A nanobody against a DUF1491 protein from Novispirillum itersonii

The starting design was a 122-residue nanobody (VHH), lying across a strand and a neighbouring helix of a DUF1491 domain-containing protein from Novispirillum itersonii. No binding measurements enter this account: the structures and the outcomes were all computed. Numbering is sequential along each chain and follows no antibody scheme.

Target sequence: MSELRLNSKLRVQALIRSCAARDVFAAVVTSGDPDRGAVLVKLNLFAEGCQVLVQGRTVEGVVHWRLGTGPAPVPEAEADAFIDRQRTYDEDLWVVELENPKAVFDLFVVED

Starting nanobody: QVQLVESGGGLVQAGASLRLSCAASGSISIYTITAVGWYRQAPGKQRELVAAIQVVVDEINYADSVKGRFTISRDRAKNMVYLQMNSLKPEDTAVYYCNFRLYRGSSQLGSWGQGTQVTVSS

The predicted pose of the binder on its target:
Amino acid sequence: MSELRLNSKLRVQALIRSCAARDVFAAVVTSGDPDRGAVLVKLNLFAEGCQVLVQGRTVEGVVHWRLGTGPAPVPEAEADAFIDRQRTYDEDLWVVELENPKAVFDLFVVED
Amino acid sequence: QVQLVESGGGLVQAGASLRLSCAASGSISIYTITAVGWYRQAPGKQRELVAAIQVVVDEINYADSVKGRFTISRDRAKNMVYLQMNSLKPEDTAVYYCNFRLYRGSSQLGSWGQGTQVTVSS
């Protein structure tokens, strides 16, 4: 509770704006808690399938991302099922979908 | 179930304007609309975003290639989305699709329409 609090709605807005600047469509699928909601990012690669990034933090509090469905793309239905399961555990969760997001992959620092 | 019908396309000369409309009907009220937008697809190319209204975060986004020429708008009461296309170029030739982003924790039926053809000749 002593960590710097970032408004989650503002973080999602900033993500969408950054994607738009590079011609990548991003949209909210599920809105979460505007102040403290964690963020899932669905990467829709169309024919190649989908990946899901799950928000985490380092010991220093820096935001990192983890591939929740594993390193390889999965069918969209499987990605959606994973997301639905996460939402049953955390009703405050934001879900944002990015379409054809190659141009914005460098926005995400992914843990190994 | 939600149905989307695009209209307003046609054949025009370069420099002309067109206004596209998208009518959404059906059981819209049981969903939360999180975004509405327009995509286009030219033959042999991937479908690309043209413009979107981000309802939840109150943003409007445009592809770089259309900024300053195209304007997206909506009529919430009528469940209509519009694309005003000014200063049309041959490169804007494509089938234009509207899209409503709807959620209730399930897949969406009819989230894309059949599209409307826009052809711009020199």

Along the strand, binder Y39, L49, A52 and R101 gathered around target F25, binder T34 and V56 rested on target V28, and binder Y103 lay on target V29. Binder T34 and Q54 also hydrogen-bonded to the strand's backbone. CDR2 followed the helix past target Q13, I16, R17 and A20, while R101 in CDR3 formed salt bridges with target E97 and E99.

Substitutions were made in the binder, and each round was built on and compared with the incumbent, the best design up to that point.

Round 1 tried E59P in CDR2, and binding to the target probably deteriorated sharply in this variant, according to the prediction. E59 had rested against target Q13 and R17 and formed a salt bridge with the arginine. The variant could not be placed reliably on the target, so its contacts were unknown. Proline removes the charge and constrains the backbone, and either effect could have been responsible. The starting design remained the incumbent.

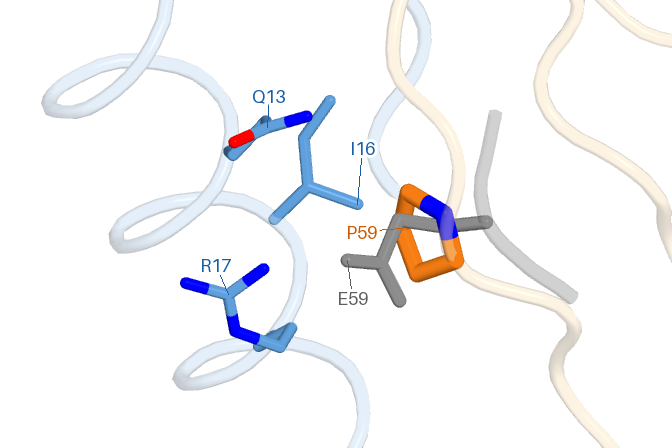
E59P beside target Q13, I16 and R17, with the old side chain in gray, the new one in orange and target residues in blue. Here and below, any dashes link polar atoms that lie close in one sampled model; only those that persist from model to model count as bonds in the text.

When V56H was introduced into CDR2 in round 2, binding was expected to weaken. V56 had sat on target V28, whereas the histidine variant gave no trustworthy docked structure. A larger, polar ring may be a poor match for that nonpolar spot. The substitution was dropped.

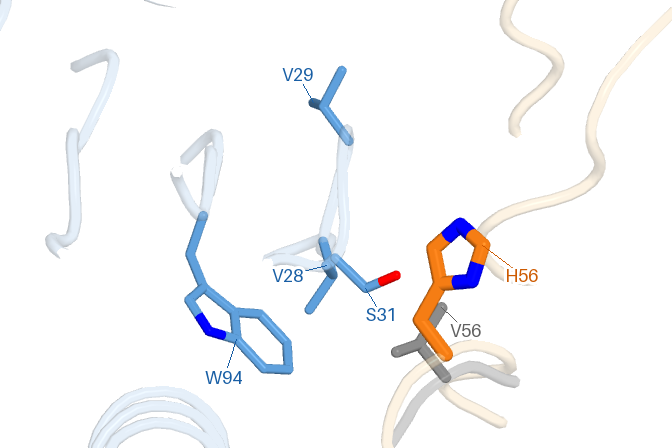
V56H with target V28, V29, S31 and W94.

Computationally, the binder carrying E59D in round 3 bound more favorably than the incumbent. Aspartate kept the salt bridge to target R17 and the packing against Q13 and R17. Binder V57 gained target V12 and binder L49 moved from target F25 to A20, while binder A52 left F25 and Y39 lost its hydrogen bond to target E99. The shorter acid may have let CDR2 settle better against the helix. This variant became the incumbent.

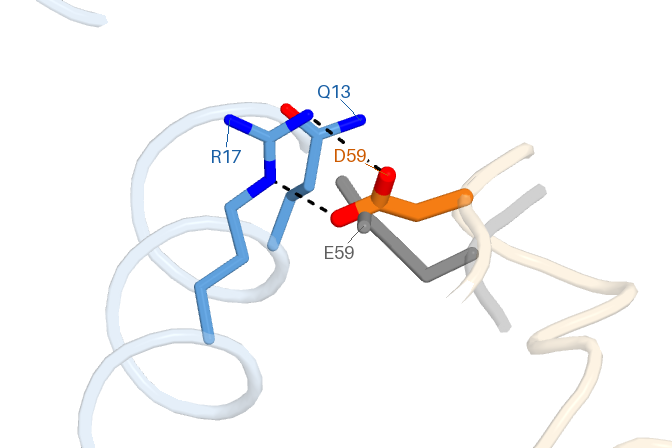
E59D with target Q13 and R17.

In round 4, the complex with the V56L variant was predicted to be less tight than the incumbent's. Valine now touched target V28 and W94; leucine kept V28 but exchanged W94 for T30. Binder V57 slid from target V12 toward V28 and W94, and D59 stopped packing on target Q13 and R17. The longer side chain apparently drew the loop away from the helix, and valine stayed.

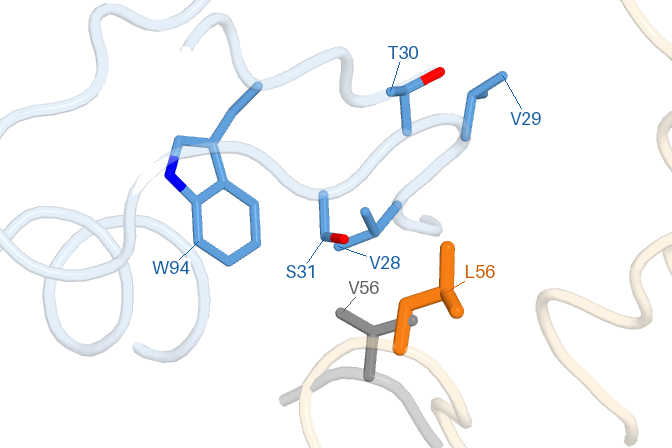
V56L with target V28, V29, T30, S31 and W94.

In round 5 of the screen, Y103F in CDR3 was predicted to weaken binding. Both rings lay on target V29, but only tyrosine could hydrogen-bond to target E97. Binder R101 picked up a salt bridge to E97, yet binder S106 lost its hydrogen bond to target D84, and packing on target V12 and V28 was reduced. The hydroxyl seemed to help anchor the loop, and tyrosine was retained.

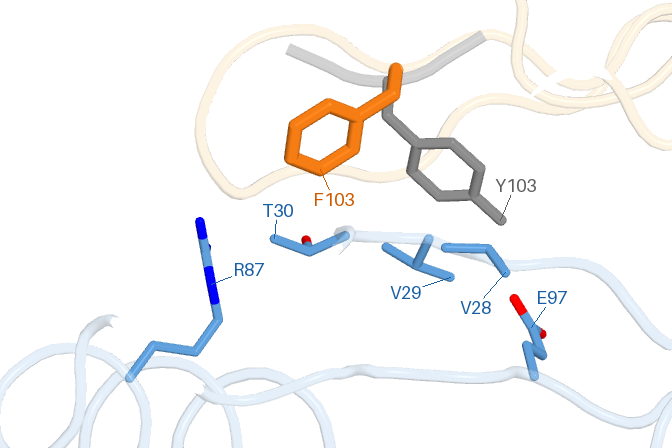
Y103F with target V28, V29, T30, R87 and E97.

Round 6 combined R101Y and Y103W, and modelled binding deteriorated greatly. R101 had lain on target F25 and paired with E99, while Y103 had contacted target V29 and E97. No dependable complex emerged for the variant. Losing the charge and the hydroxyl at 103, or crowding CDR3 with rings, could explain this, but the round could not apportion blame. Neither substitution was kept.

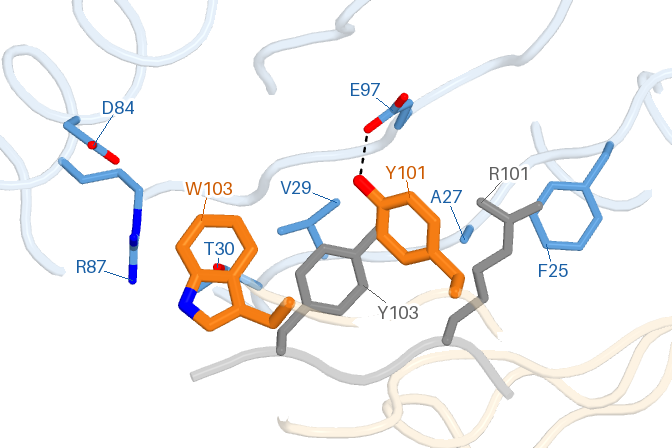
R101Y and Y103W with target F25, A27, V29, T30, D84, R87 and E97.

With Q108R introduced into CDR3 in round 7, binding was expected to improve. Glutamine had hydrogen-bonded to target E97, whereas arginine formed salt bridges with target E76, E97 and E99. In this pose, attraction to the acidic patch presumably outweighed repulsion from nearby target K42. The variant took over as incumbent.

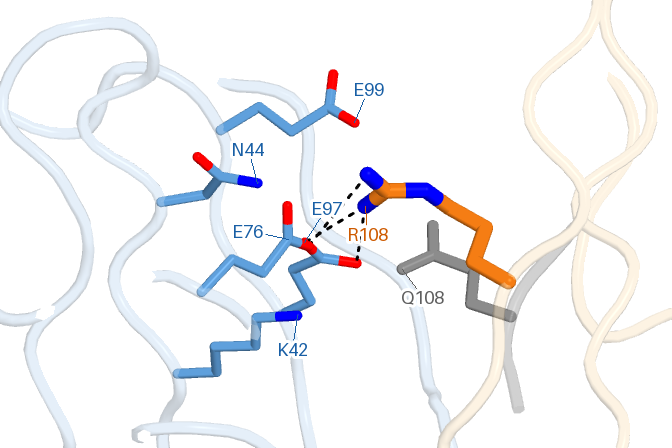
Q108R with target K42, N44, E76, E97 and E99.

Round 8 paired S29G and A35V in CDR1, and in the calculations this binder compared favorably with the incumbent. Binder position 29 made no lasting target contact as either residue. A35 had only grazed target F25 and A27, but valine packed against both. Binder Y103 also gained target V28, and R108 packed on target E97. Filling a nonpolar gap is a plausible explanation, though neither substitution was tested alone. Both were carried forward.

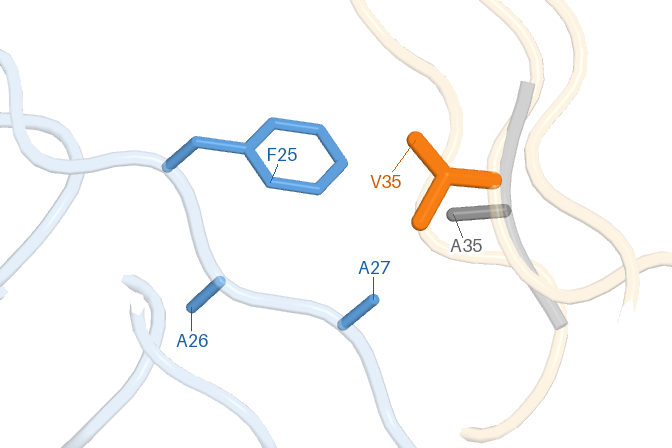
A35V with target F25, A26 and A27.

Round 9 applied V56L to this newer incumbent, and the modelled complex bound less tightly. Leucine again traded target W94 for T30, and binder V57 again left target V12. New contacts, including a hydrogen bond from binder Q54 to the backbone of target V28, came at the expense of T34's bond to that backbone and a salt bridge between binder D58 and target K9. Together with the histidine result, this suggested that position 56 needed a compact side chain. Valine was kept.

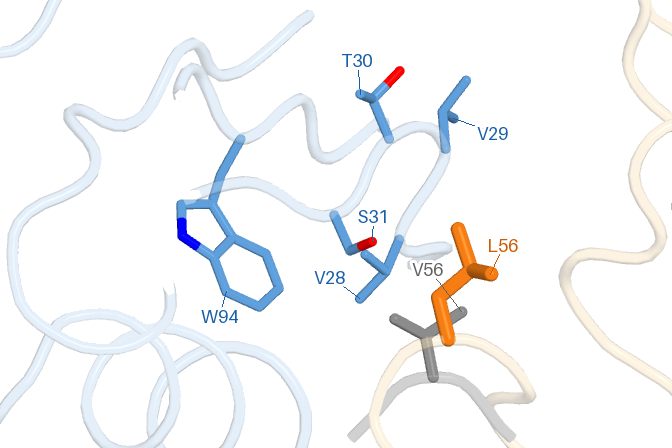
V56L with target V28, V29, T30, S31 and W94.

The screen predicted that T34R in CDR1, tried in round 10, would weaken binding. Threonine had packed on target V28 and hydrogen-bonded to its backbone; arginine made the equivalent contacts one residue along, at V29. Binder V35, V56 and V57 lost target F25, W94 and V12 respectively, although CDR2 found other contacts at target V28 and S31. The long side chain may have disturbed the alignment along the strand. The incumbent stood.

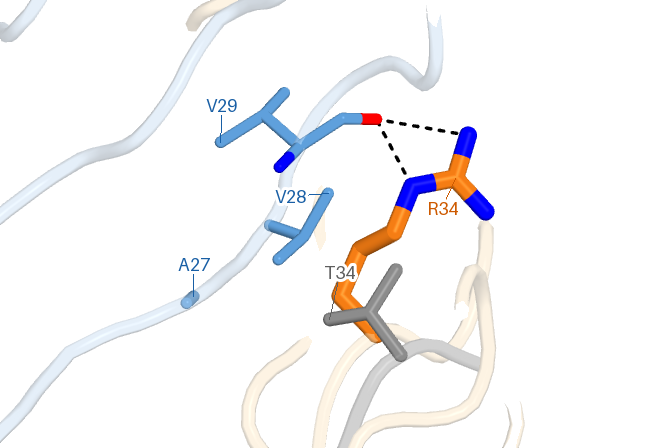
T34R with target A27, V28 and V29.

For the V35F and R108S variant in round 11, predicted binding fell steeply. Phenylalanine kept target F25 but lost A27, and serine only brushed target E76 and E97, where arginine had formed salt bridges. Binder T34 also let go of target V28. Excess bulk at the strand and the lost charge pairing were both possible causes, and they could not be separated. Both substitutions were discarded.

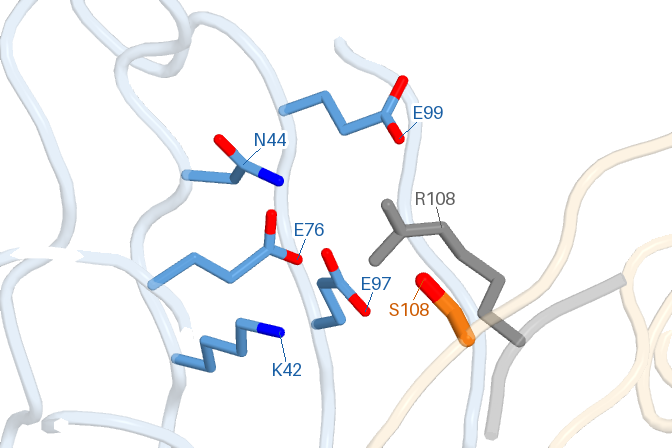
R108S with target K42, N44, E76, E97 and E99.

When round 12 introduced V57L and D59T together, binding was expected to become much weaker. The binder shifted, with leucine lying on target V28 where valine had contacted V12 and Q13. Threonine held no stable contact, so the salt bridge to target R17 disappeared, as did the one from binder D58 to target K9. The pair apparently loosened CDR2's hold on the helix, and neither was adopted.

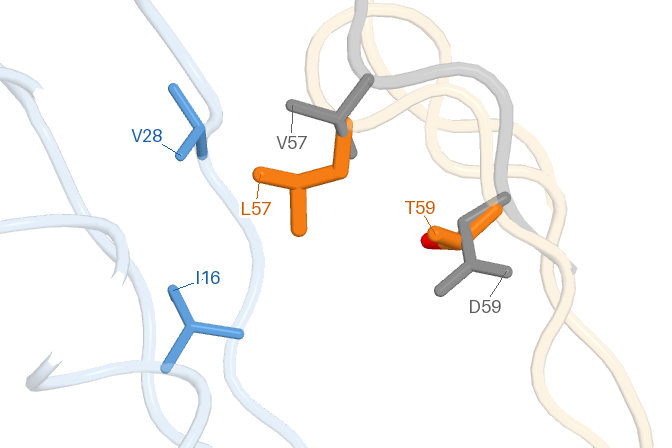
V57L and D59T with target I16 and V28, the old binder laid onto the new pose.

Computationally, the round 13 binder, carrying D58T and R108Q, bound better than the incumbent. Position 58 gave up its salt bridge with target K9 for a backbone hydrogen bond to Q13. Position 108, restored to glutamine, left the acidic patch and rested on target V29. The pose shifted: binder Y39 regained target E99 and L49 regained F25, while binder V35, V56 and V57 stopped packing on target F25, V28 and Q13 respectively. Arginine had helped in round 7, so its value seemed to depend on the pose. Neither substitution could be credited alone, and the pair defined the new incumbent.

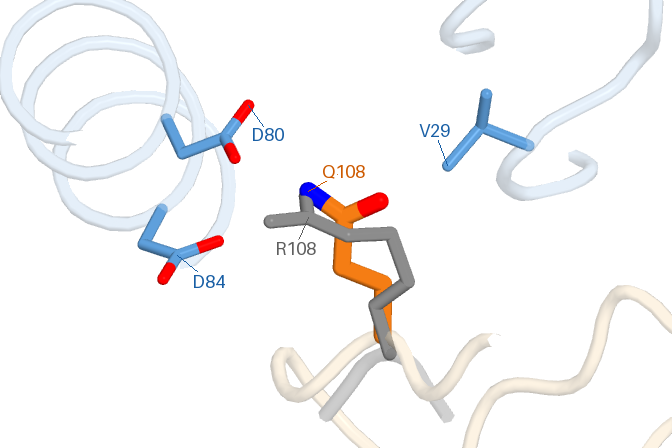
R108Q with target V29, D80 and D84, the old binder laid onto the new pose.

In round 14, the complex with the N61I variant was computed to bind far less tightly. This CDR2 asparagine now lay against target F25, but isoleucine packed on A20 instead, and the binder moved again. Several packing contacts lost in round 13 returned, while binder Y39 lost target E99 and A52 lost F25. The branched, nonpolar side chain may have been incompatible with the incumbent's pose. Asparagine remained.

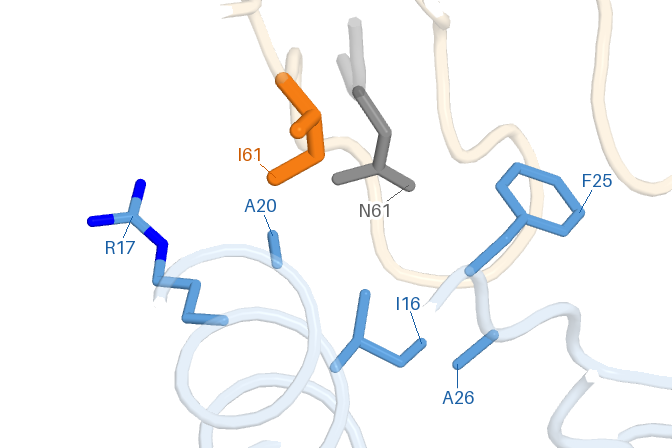
N61I with target I16, R17, A20, F25 and A26.

Round 15 screened N61L with Y103F, a combination predicted to weaken binding greatly. Leucine preserved the contact with target F25. Phenylalanine packed on target T30 and S31 but lacked tyrosine's hydrogen bonds to S31. Binder D64 also lost target D23, and R101 lost target A27. The result agreed with the earlier single substitutions at these positions, without showing which mattered more here. The incumbent was unchanged.

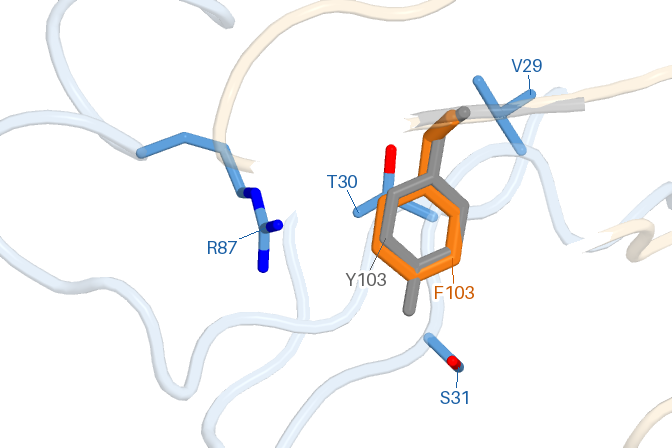
Y103F with target V29, T30, S31 and R87.

For R101Y on its own in round 16, the prediction was that binding deteriorated severely. Arginine had packed on target A27 and formed salt bridges with E97 and E99, and the tyrosine variant yielded no credible placement. A neutral ring probably could not replace a flexible, positive side chain beside these acids, which may also account for round 6. Arginine was retained.

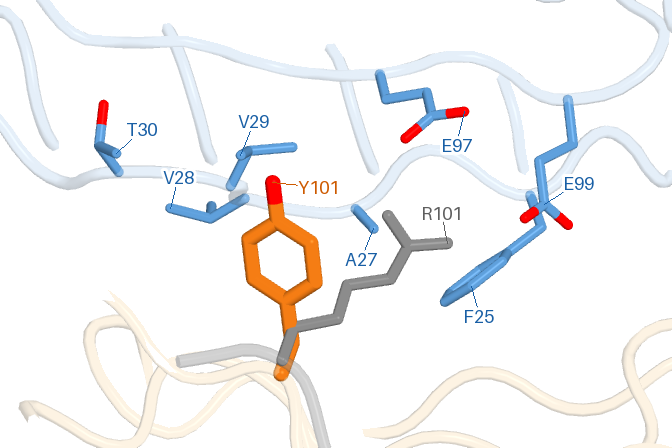
R101Y with target F25, A27, V28, V29, T30, E97 and E99, the variant laid onto the earlier design's pose.

The best design overall came from round 13 and differed from the start by S29G, A35V, D58T and E59D. It was predicted to bind far better than the starting nanobody, and its interface was modelled with confidence.

Final nanobody: QVQLVESGGGLVQAGASLRLSCAASGSIGIYTITVVGWYRQAPGKQRELVAAIQVVVTDINYADSVKGRFTISRDRAKNMVYLQMNSLKPEDTAVYYCNFRLYRGSSQLGSWGQGTQVTVSS

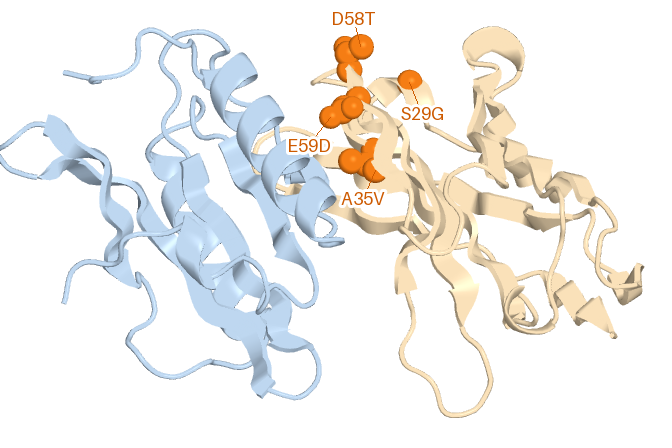
The whole final complex, with the target in pale blue, the binder in pale orange and side chains that differ from the start as orange spheres.

Along the target's strand, the predictions favored modestly sized binder residues: threonine at 34 and valine at 56, with valine at 35 supported only as part of a pair. Binder Q54 hydrogen-bonded to the strand's backbone, and Y39, L49, A52 and N61 surrounded target F25. At the helix, the best arrangement had binder V57 on target V12 and a short acid at 59 facing target R17. In CDR3, the predictions favored arginine at 101 against target E97 and E99, and tyrosine at 103 with its hydrogen-bonding hydroxyl, while the preference at 108 depended on context. They argued against larger side chains at 34 and 56, proline at 59, branched nonpolar residues at 61, and giving up the charge at 101 or the hydroxyl at 103.